Researcher: The target is the bacterial ribonuclease VapC: MPAMIVLDSHIWFWWINLEHQRLPSALLAEIESAPRVGVSPVSCFELALASRRGRLTLPLPVREWLALAPTGSGVELLPFTPAIAARAVELAEIHRDPFDRIIIATALEMDGRLASVDGHFADYPELAGRLIV

The starting design is an 84-residue minibinder: MSEEQMKEKNKLVGKLYRLGFKLEVFLAAGKTKDEAMIRRIRSMREEIEEMKEKAETATIEELDRLAEKAMAFFVEVKEFIARQ

A model of the two together, with the target as the first chain:
Amino acid sequence: MPAMIVLDSHIWFWWINLEHQRLPSALLAEIESAPRVGVSPVSCFELALASRRGRLTLPLPVREWLALAPTGSGVELLPFTPAIAARAVELAEIHRDPFDRIIIATALEMDGRLASVDGHFADYPELAGRLIV
Amino acid sequence: MSEEQMKEKNKLVGKLYRLGFKLEVFLAAGKTKDEAMIRRIRSMREEIEEMKEKAETATIEELDRLAEKAMAFFVEVKEFIARQ
């Protein structure tokens, strides 16, 4: 079964824009060699919101950019399923960000790994052996 | 294909996707009217698509040559973006 790496929203944005200086080299090497790379639709929402709030600048209108970014950059846009929703609620109560919990649950339901530099993700026992930093 | 060869192929193909994406977005944004630059970018996109296909059945030596070309494209793309 092909190994899946799910990217959190920040990792996805920097990686598809070739901003390698923002990524730890070991994390970049893992993503680059992976046969399958995926993202949650929640990451699309997070990037759109960040753009609206002026925290990042997109080179196209947000709807147009999001239509191109997953497929055009070679990542899979993964579904948000009922199983993922249930898993997200069941995670340890490390922090309360529902978007992060959905991204974690997506990686777990895909039997994959999660690439992130968010310090809170390391505290989730469910990610033991699955977190790429 | 060996495990090492497959990892190098995945690395190359993934980079080619991202380079192609950045060029597509650059054209769509319409920030330059320089016809020579636009023509160069379209040519690079065509070459990137050909390189993606070639990488799928490439030998290690062919992957090395494609990777060198992809690195040259990466530098050129960064220069295009920086001039905007």

Where do they meet?

Modeller: All structures and binding outcomes here are computed rather than measured. The binder's first helix lies across a largely hydrophobic target surface that includes Trp15, Ile16, Leu18, Trp65 and Leu68, bordered by Gly72, Ser73 and Gly74. The early part of that helix meets target residues Glu32 to Ala34, and the far end reaches a target loop at Pro59 and Leu60. From its third helix, the binder sets Phe74 against target Leu18.

Researcher: In which direction do the binder mutations N10W and F21I together shift predicted affinity?

Modeller: Sharply downward, with no reliable bound pose. Binder Asn10 originally hydrogen-bonds to the backbone of target Ser33, while binder Phe21 nestles among target Ile16, Trp65, Leu68 and Ala69. Tryptophan may be too bulky and isoleucine too small, but this round cannot separate their effects.

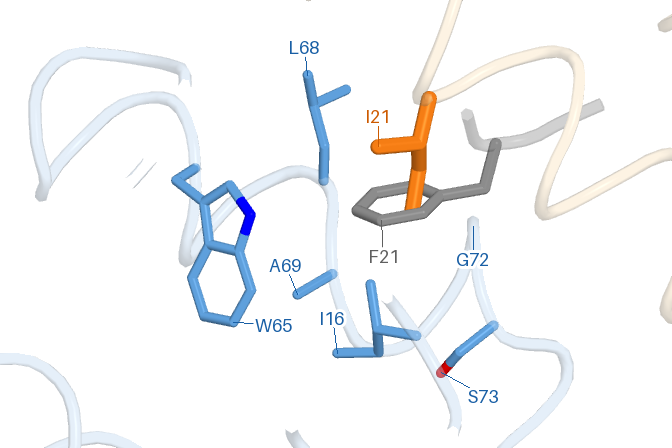
F21I is shown with target Ile16, Trp65 and Leu68, with the old side chain gray, the new one orange and target residues blue. Only one of the repeated predictions is pictured each time, with dashes for its possible hydrogen bonds; a bond that most other predictions lack is treated as absent in the text.

Researcher: With K7Y and R18M, is the binder expected to become less sticky?

Modeller: Yes, much less, and its modelled position becomes uncertain. In the working design, binder Lys7 rests on target Ser33. Binder Arg18 hydrogen-bonds to target His20 and the Trp15 backbone while lying against target Ile16 and Leu18. Methionine lacks arginine's hydrogen-bond donors, a plausible cause, although K7Y may contribute.

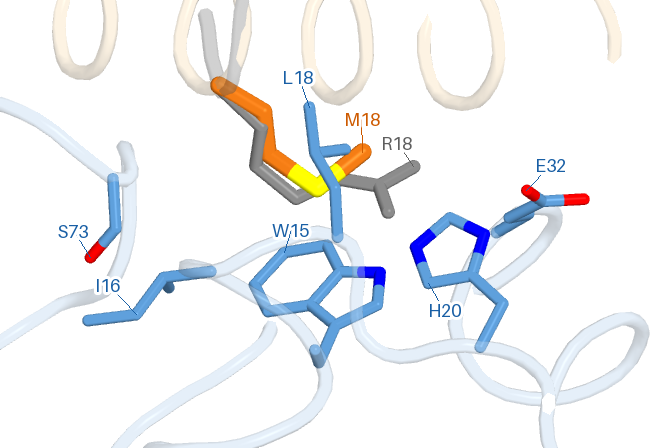
R18M is shown with target Trp15, Ile16, Leu18 and His20.

Researcher: True or false: K7H with A28W weakens predicted binding.

Modeller: True, by a wide margin, and no dependable pose emerges. Binder Ala28 fits its small methyl group against target Leu60, so tryptophan might crowd that spot. Histidine could also disturb the contact between binder position 7 and target Ser33.

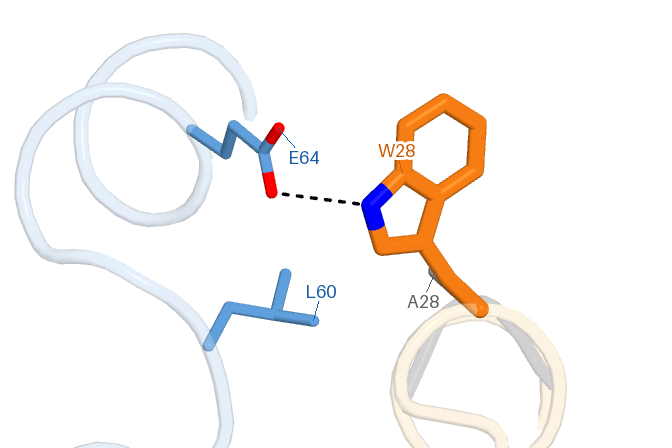
A28W is shown with target Leu60 and Glu64.

Researcher: Does F21T alone outperform the working design?

Modeller: No, it is predicted to bind far more weakly. Binder Thr21 touches target Gly72 and hydrogen-bonds to its backbone, but gives up the ring's contacts with target Ile16, Trp65, Leu68, Ala69 and Ser73. Binder Lys7 and Asn10 also lose hold of target Ser33. A small polar side chain apparently cannot replace that broad hydrophobic coverage.

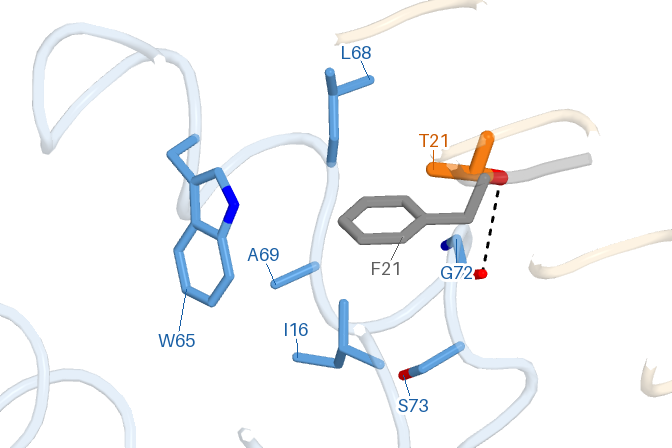
F21T is shown with target Ile16, Trp65, Leu68 and Gly72.

Researcher: Would K7M with F21D hurt how the binder sticks?

Modeller: Yes, it is predicted to hurt badly, leaving no trustworthy pose. Aspartate would bring a negative charge to the oily target patch that binder Phe21 covers, and burying a charge is costly. That reading agrees with the threonine result, though the share due to K7M is unknown.

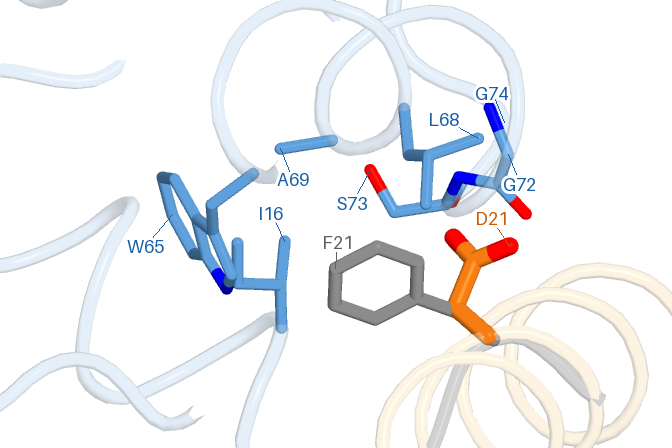
F21D, laid onto the working design's pose, is shown with target Ile16, Trp65, Leu68 and Ala69.

Researcher: Which way does M71E move affinity?

Modeller: Upward; predicted affinity rises greatly, and this becomes the working design. Binder position 71, in the third helix, has no steady target contact as either methionine or glutamate. Elsewhere, binder Lys22 gains a hydrogen bond to target Asn17, and binder Glu24 settles against target Leu68. The effect may be indirect, as contacts at the mutated position do not explain it.

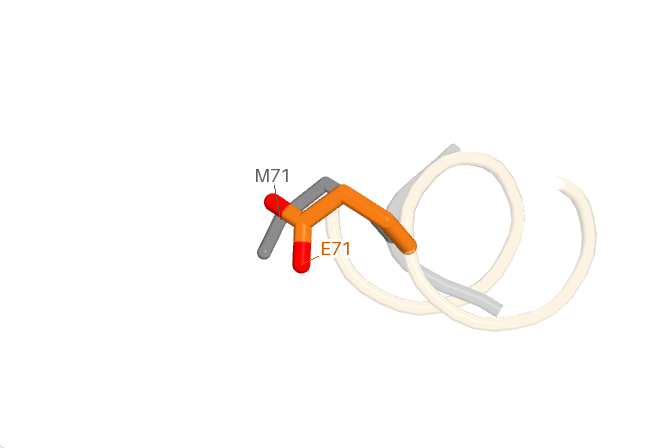
M71E is shown with no target residue near enough to draw.

Researcher: With Glu71 carried forward, does R18T make the binder less sticky?

Modeller: Yes, far less in the prediction, and the binder has no convincing placement. Threonine can hydrogen-bond, but it is probably too short to span target Trp15, His20 and Ser73 as binder Arg18 does.

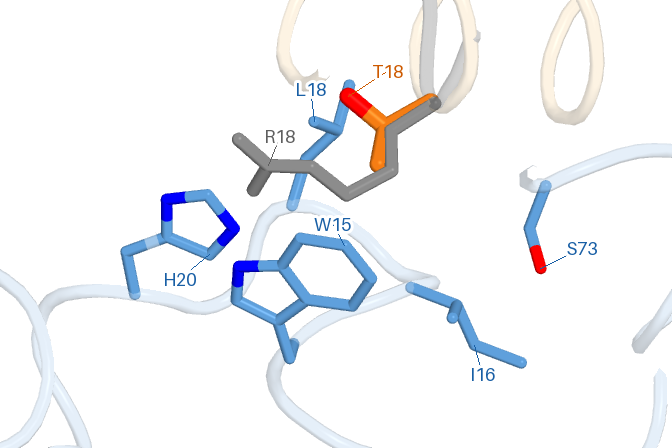
R18T is shown with target Trp15, Ile16, His20 and Ser73.

Researcher: True or false: R18F makes a weaker binder.

Modeller: True, computed binding is much weaker, again without a reliable pose. Phenylalanine offers plenty of hydrophobic surface but cannot reproduce arginine's hydrogen bonds to target Trp15 and His20. Bulk alone seems insufficient here.

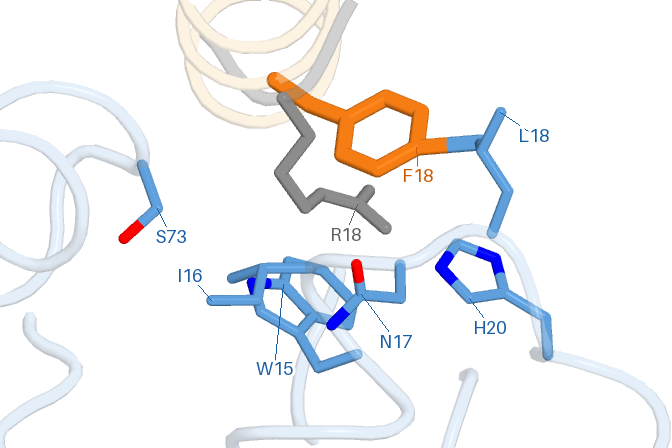
R18F is shown with target Trp15, Ile16, Leu18 and His20.

Researcher: Does Y17N with R18L bind better than the working design?

Modeller: No, it is predicted to fall far short. Binder Leu18 still lies against target Trp15, Ile16 and Leu18, but arginine's hydrogen bonds are gone. Binder Asn17 keeps tyrosine's contact with target Ser73 while losing Gly74, and binder Leu19 parts from target Leu18. Either mutation, or both, could be responsible.

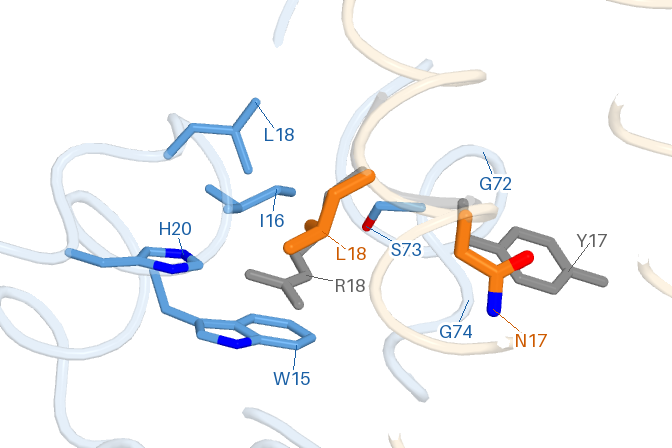
R18L and Y17N are shown with target Trp15, His20, Ser73 and Gly74.

Researcher: Would A28T harm binding?

Modeller: No, the prediction shows no real effect, so alanine stays. Binder Thr28 meets target Leu60 as alanine does, although binder Glu24 slips off target Leu68. There appears to be room for a slightly larger side chain, with no reward for it.

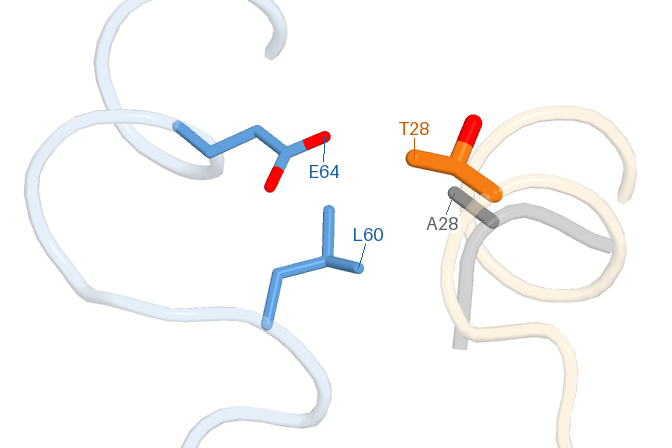
A28T is shown with target Leu60 and Glu64.

Researcher: Predict the direction in which N10E shifts affinity.

Modeller: Downward; modelled affinity drops steeply. Binder Glu10 touches target Ser33 and Pro35, but loses asparagine's contact with target Ala34 and its hydrogen bond to the Ser33 backbone. Asparagine's amide can donate a hydrogen bond, whereas charged glutamate only accepts them, which may explain the loss.

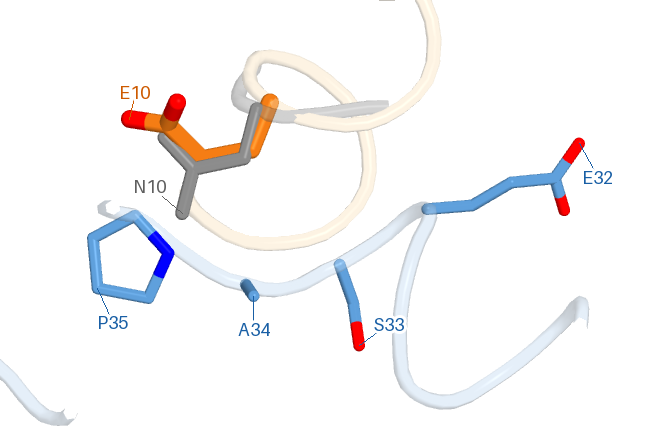
N10E is shown with target Glu32, Ser33, Ala34 and Pro35.

Researcher: Does Y17H leave the binder less sticky?

Modeller: No, it is predicted to be about equally sticky, and the working design keeps tyrosine. Binder His17 lies against target Ser73 and Gly74 just as Tyr17 does, suggesting that a smaller flat ring can cover this stretch.

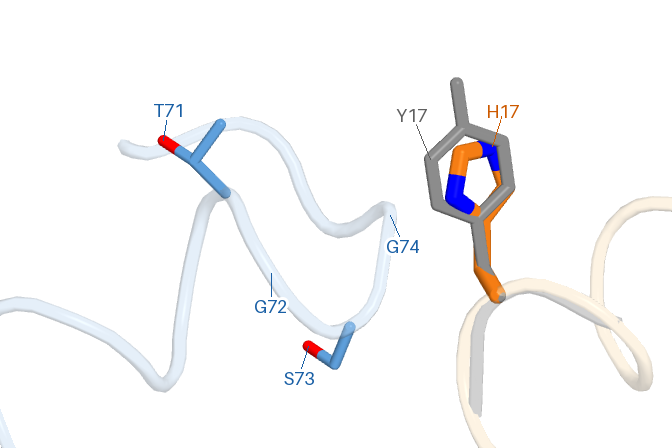
Y17H is shown with target Thr71, Gly72, Ser73 and Gly74.

Researcher: True or false: K15L with K22N weakens binding.

Modeller: False, predicted binding strengthens, and both join the working design. Binder Lys22 hydrogen-bonds to target Asn17, whereas Asn22 bonds to the target's Ile16 backbone and rests on its Leu18. Binder Leu15 only grazes target Leu18, where Lys15 has no steady contact. Binder Phe74 also reaches target His20, and binder Lys78 bonds to the backbone of target Leu18, though binder Leu19 loses touch with that residue. The fit around this loop may improve, but neither mutation can take sole credit.

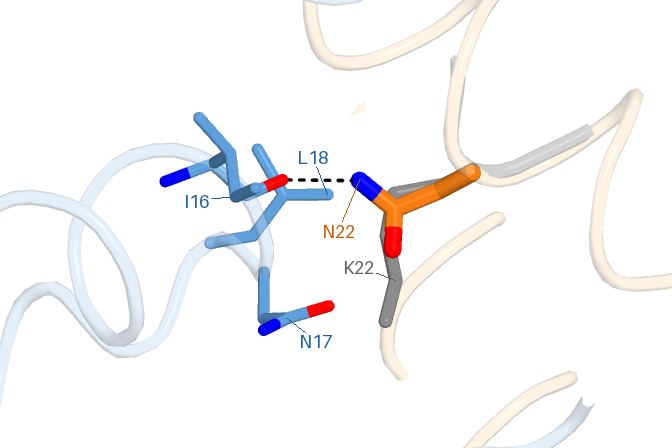
K22N is shown with target Ile16, Asn17 and Leu18.

Researcher: Does K11R with R18L outperform this updated working design?

Modeller: No, it underperforms in the prediction. Binder Arg11 keeps lysine's contacts with target Glu32 and adds a salt bridge to it. Binder Leu18 preserves arginine's packing but not its hydrogen bonds, and binder Phe74 leaves target His20. Those losses may outweigh the salt bridge, although K11R is not assessed alone.

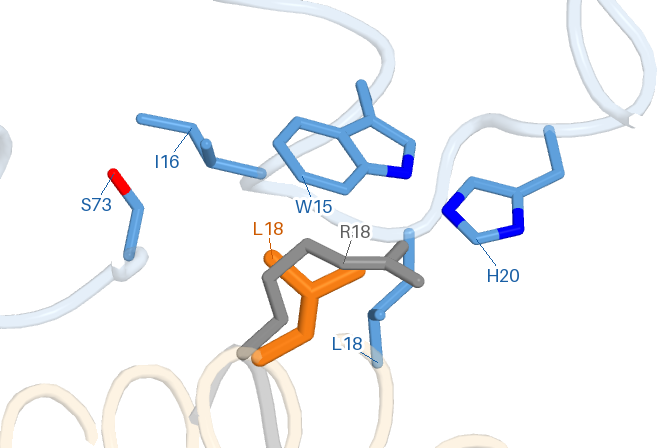
R18L is shown with target Trp15, Ile16, Leu18 and His20.

Researcher: Would Y17F hurt the binder's grip?

Modeller: No, little change is expected, and tyrosine remains. Binder Phe17 retains the contacts with target Ser73 and Gly74, so tyrosine's hydroxyl appears dispensable.

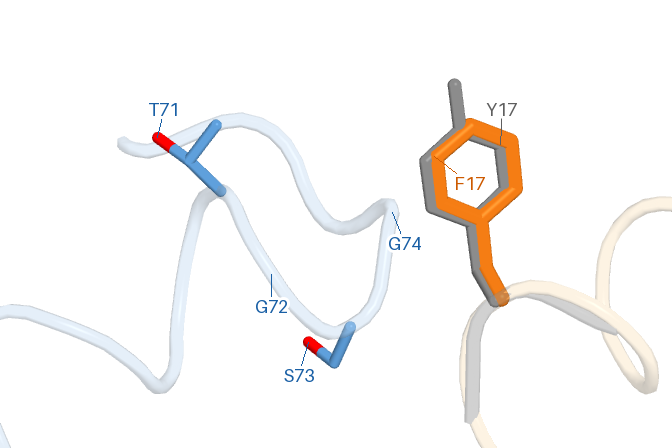
Y17F is shown with target Ser73 and Gly74.

Researcher: In which direction does N22Q shift affinity?

Modeller: Neither; predicted affinity is about unchanged, so asparagine stays. Binder Gln22 keeps the bond to the target's Ile16 backbone and the contact with its Leu18, and adds a hydrogen bond to target Asn17. Either amide seems to serve, and the added bond brings no evident benefit.

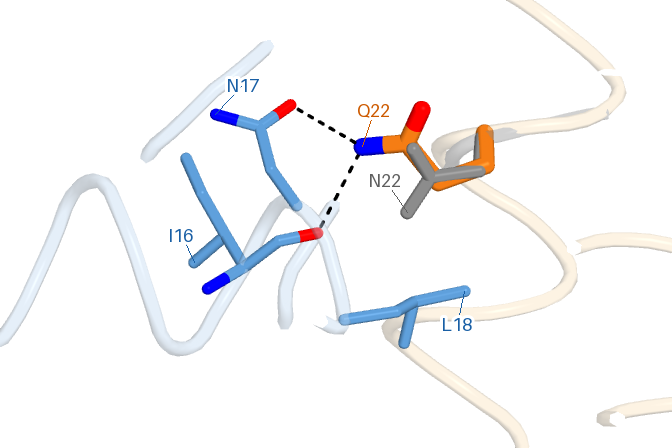
N22Q is shown with target Ile16, Asn17 and Leu18.

Researcher: With N10Q and A29L, does the binder become less sticky?

Modeller: Yes, it is modelled as less sticky. Binder Gln10 still touches target Ser33, Ala34 and Pro35 but loses the backbone hydrogen bond. Binder Leu29 sits against target Leu60, which Ala29 only brushes. Glutamine's extra length may misplace its amide, echoing the bond lost with N10E, though A29L could also matter.

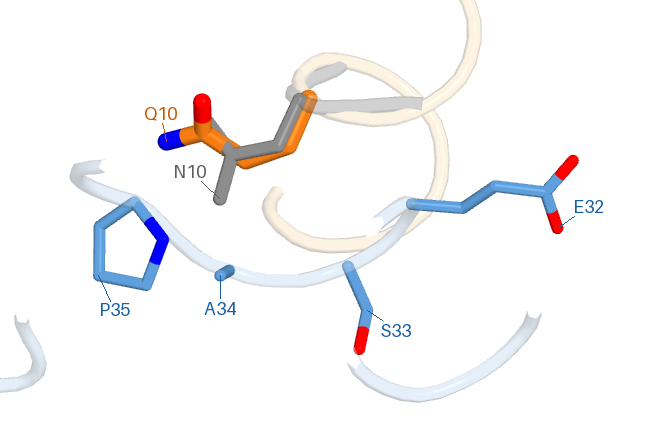
N10Q is shown with target Ser33, Ala34 and Pro35.

Researcher: True or false: Y17H with A28K makes a weaker binder.

Modeller: False; predicted binding barely shifts, and neither mutation is kept. Binder His17 again covers target Ser73 and Gly74. Binder Lys28 keeps the contact with target Leu60 and extends to Leu68, which binder Glu24 releases, so the exchange may roughly cancel out.

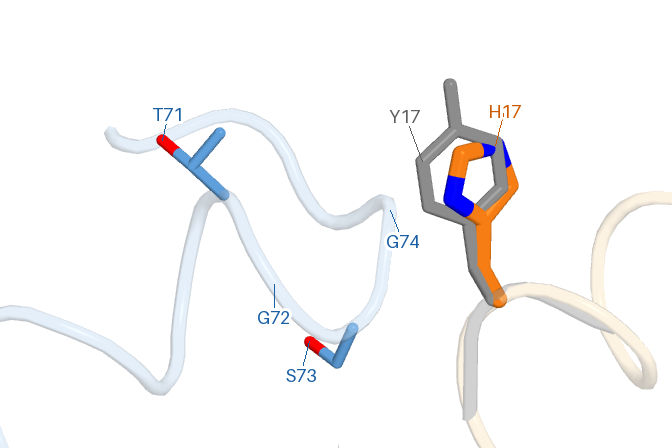
Y17H is shown with target Gly72, Ser73 and Gly74.

Researcher: Does F74W outperform the working design?

Modeller: No, they are predicted to perform alike, so phenylalanine stays. Binder Trp74 meets the same target residues, Leu18 and His20, while binder Asn22 loses its contact with target Leu18 and binder Lys78 loses its bond to that residue's backbone. The larger ring offers no apparent advantage.

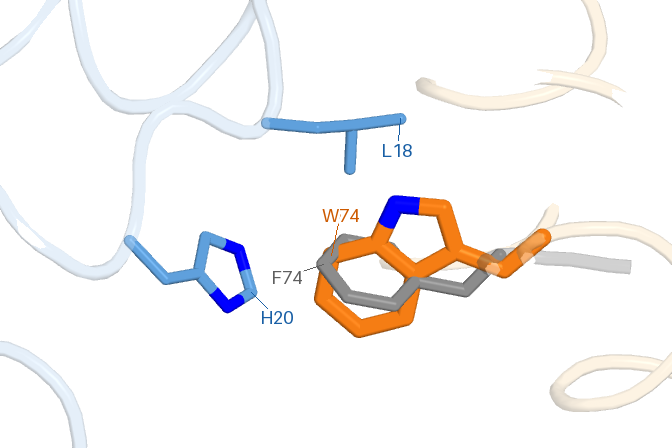
F74W is shown with target Leu18 and His20.

Researcher: Which design ranks highest overall?

Modeller: The one carrying K15L, K22N and M71E, which is predicted to bind far better than the start and has a confidently modelled interface. Its sequence is: MSEEQMKEKNKLVGLLYRLGFNLEVFLAAGKTKDEAMIRRIRSMREEIEEMKEKAETATIEELDRLAEKAEAFFVEVKEFIARQ

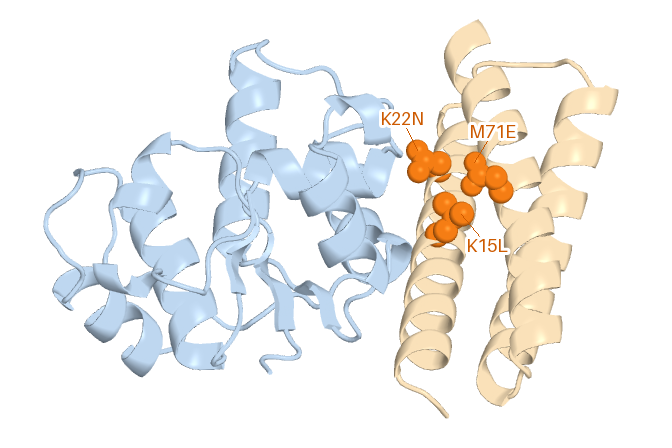
The whole final complex shows the target in pale blue and the binder in pale orange, with the side chains changed by K15L, K22N and M71E as orange spheres.

Researcher: What does this target want from a binder?

Modeller: The predictions favor a helix that combines a hydrophobic anchor with hydrogen bonds to the target's backbone. On the binder, that means phenylalanine at 21 to cover the patch around target Ile16, Trp65 and Leu68, arginine at 18 to reach target Trp15 and His20, and a short amide, asparagine, at 10 for target Ser33. They also favor an amide at binder position 22 alongside leucine at 15, and glutamate at 71 despite its lack of direct contact.

Other binder positions look more forgiving: 17 accepts tyrosine, phenylalanine or histidine, 74 accepts phenylalanine or tryptophan, and 28 accepts alanine, threonine or lysine. The predictions argue against small polar or charged residues at 21, replacing the arginine at 18, and giving up the backbone hydrogen bond at 10. Tryptophan at 28 also deserves caution, though it appears only alongside another mutation.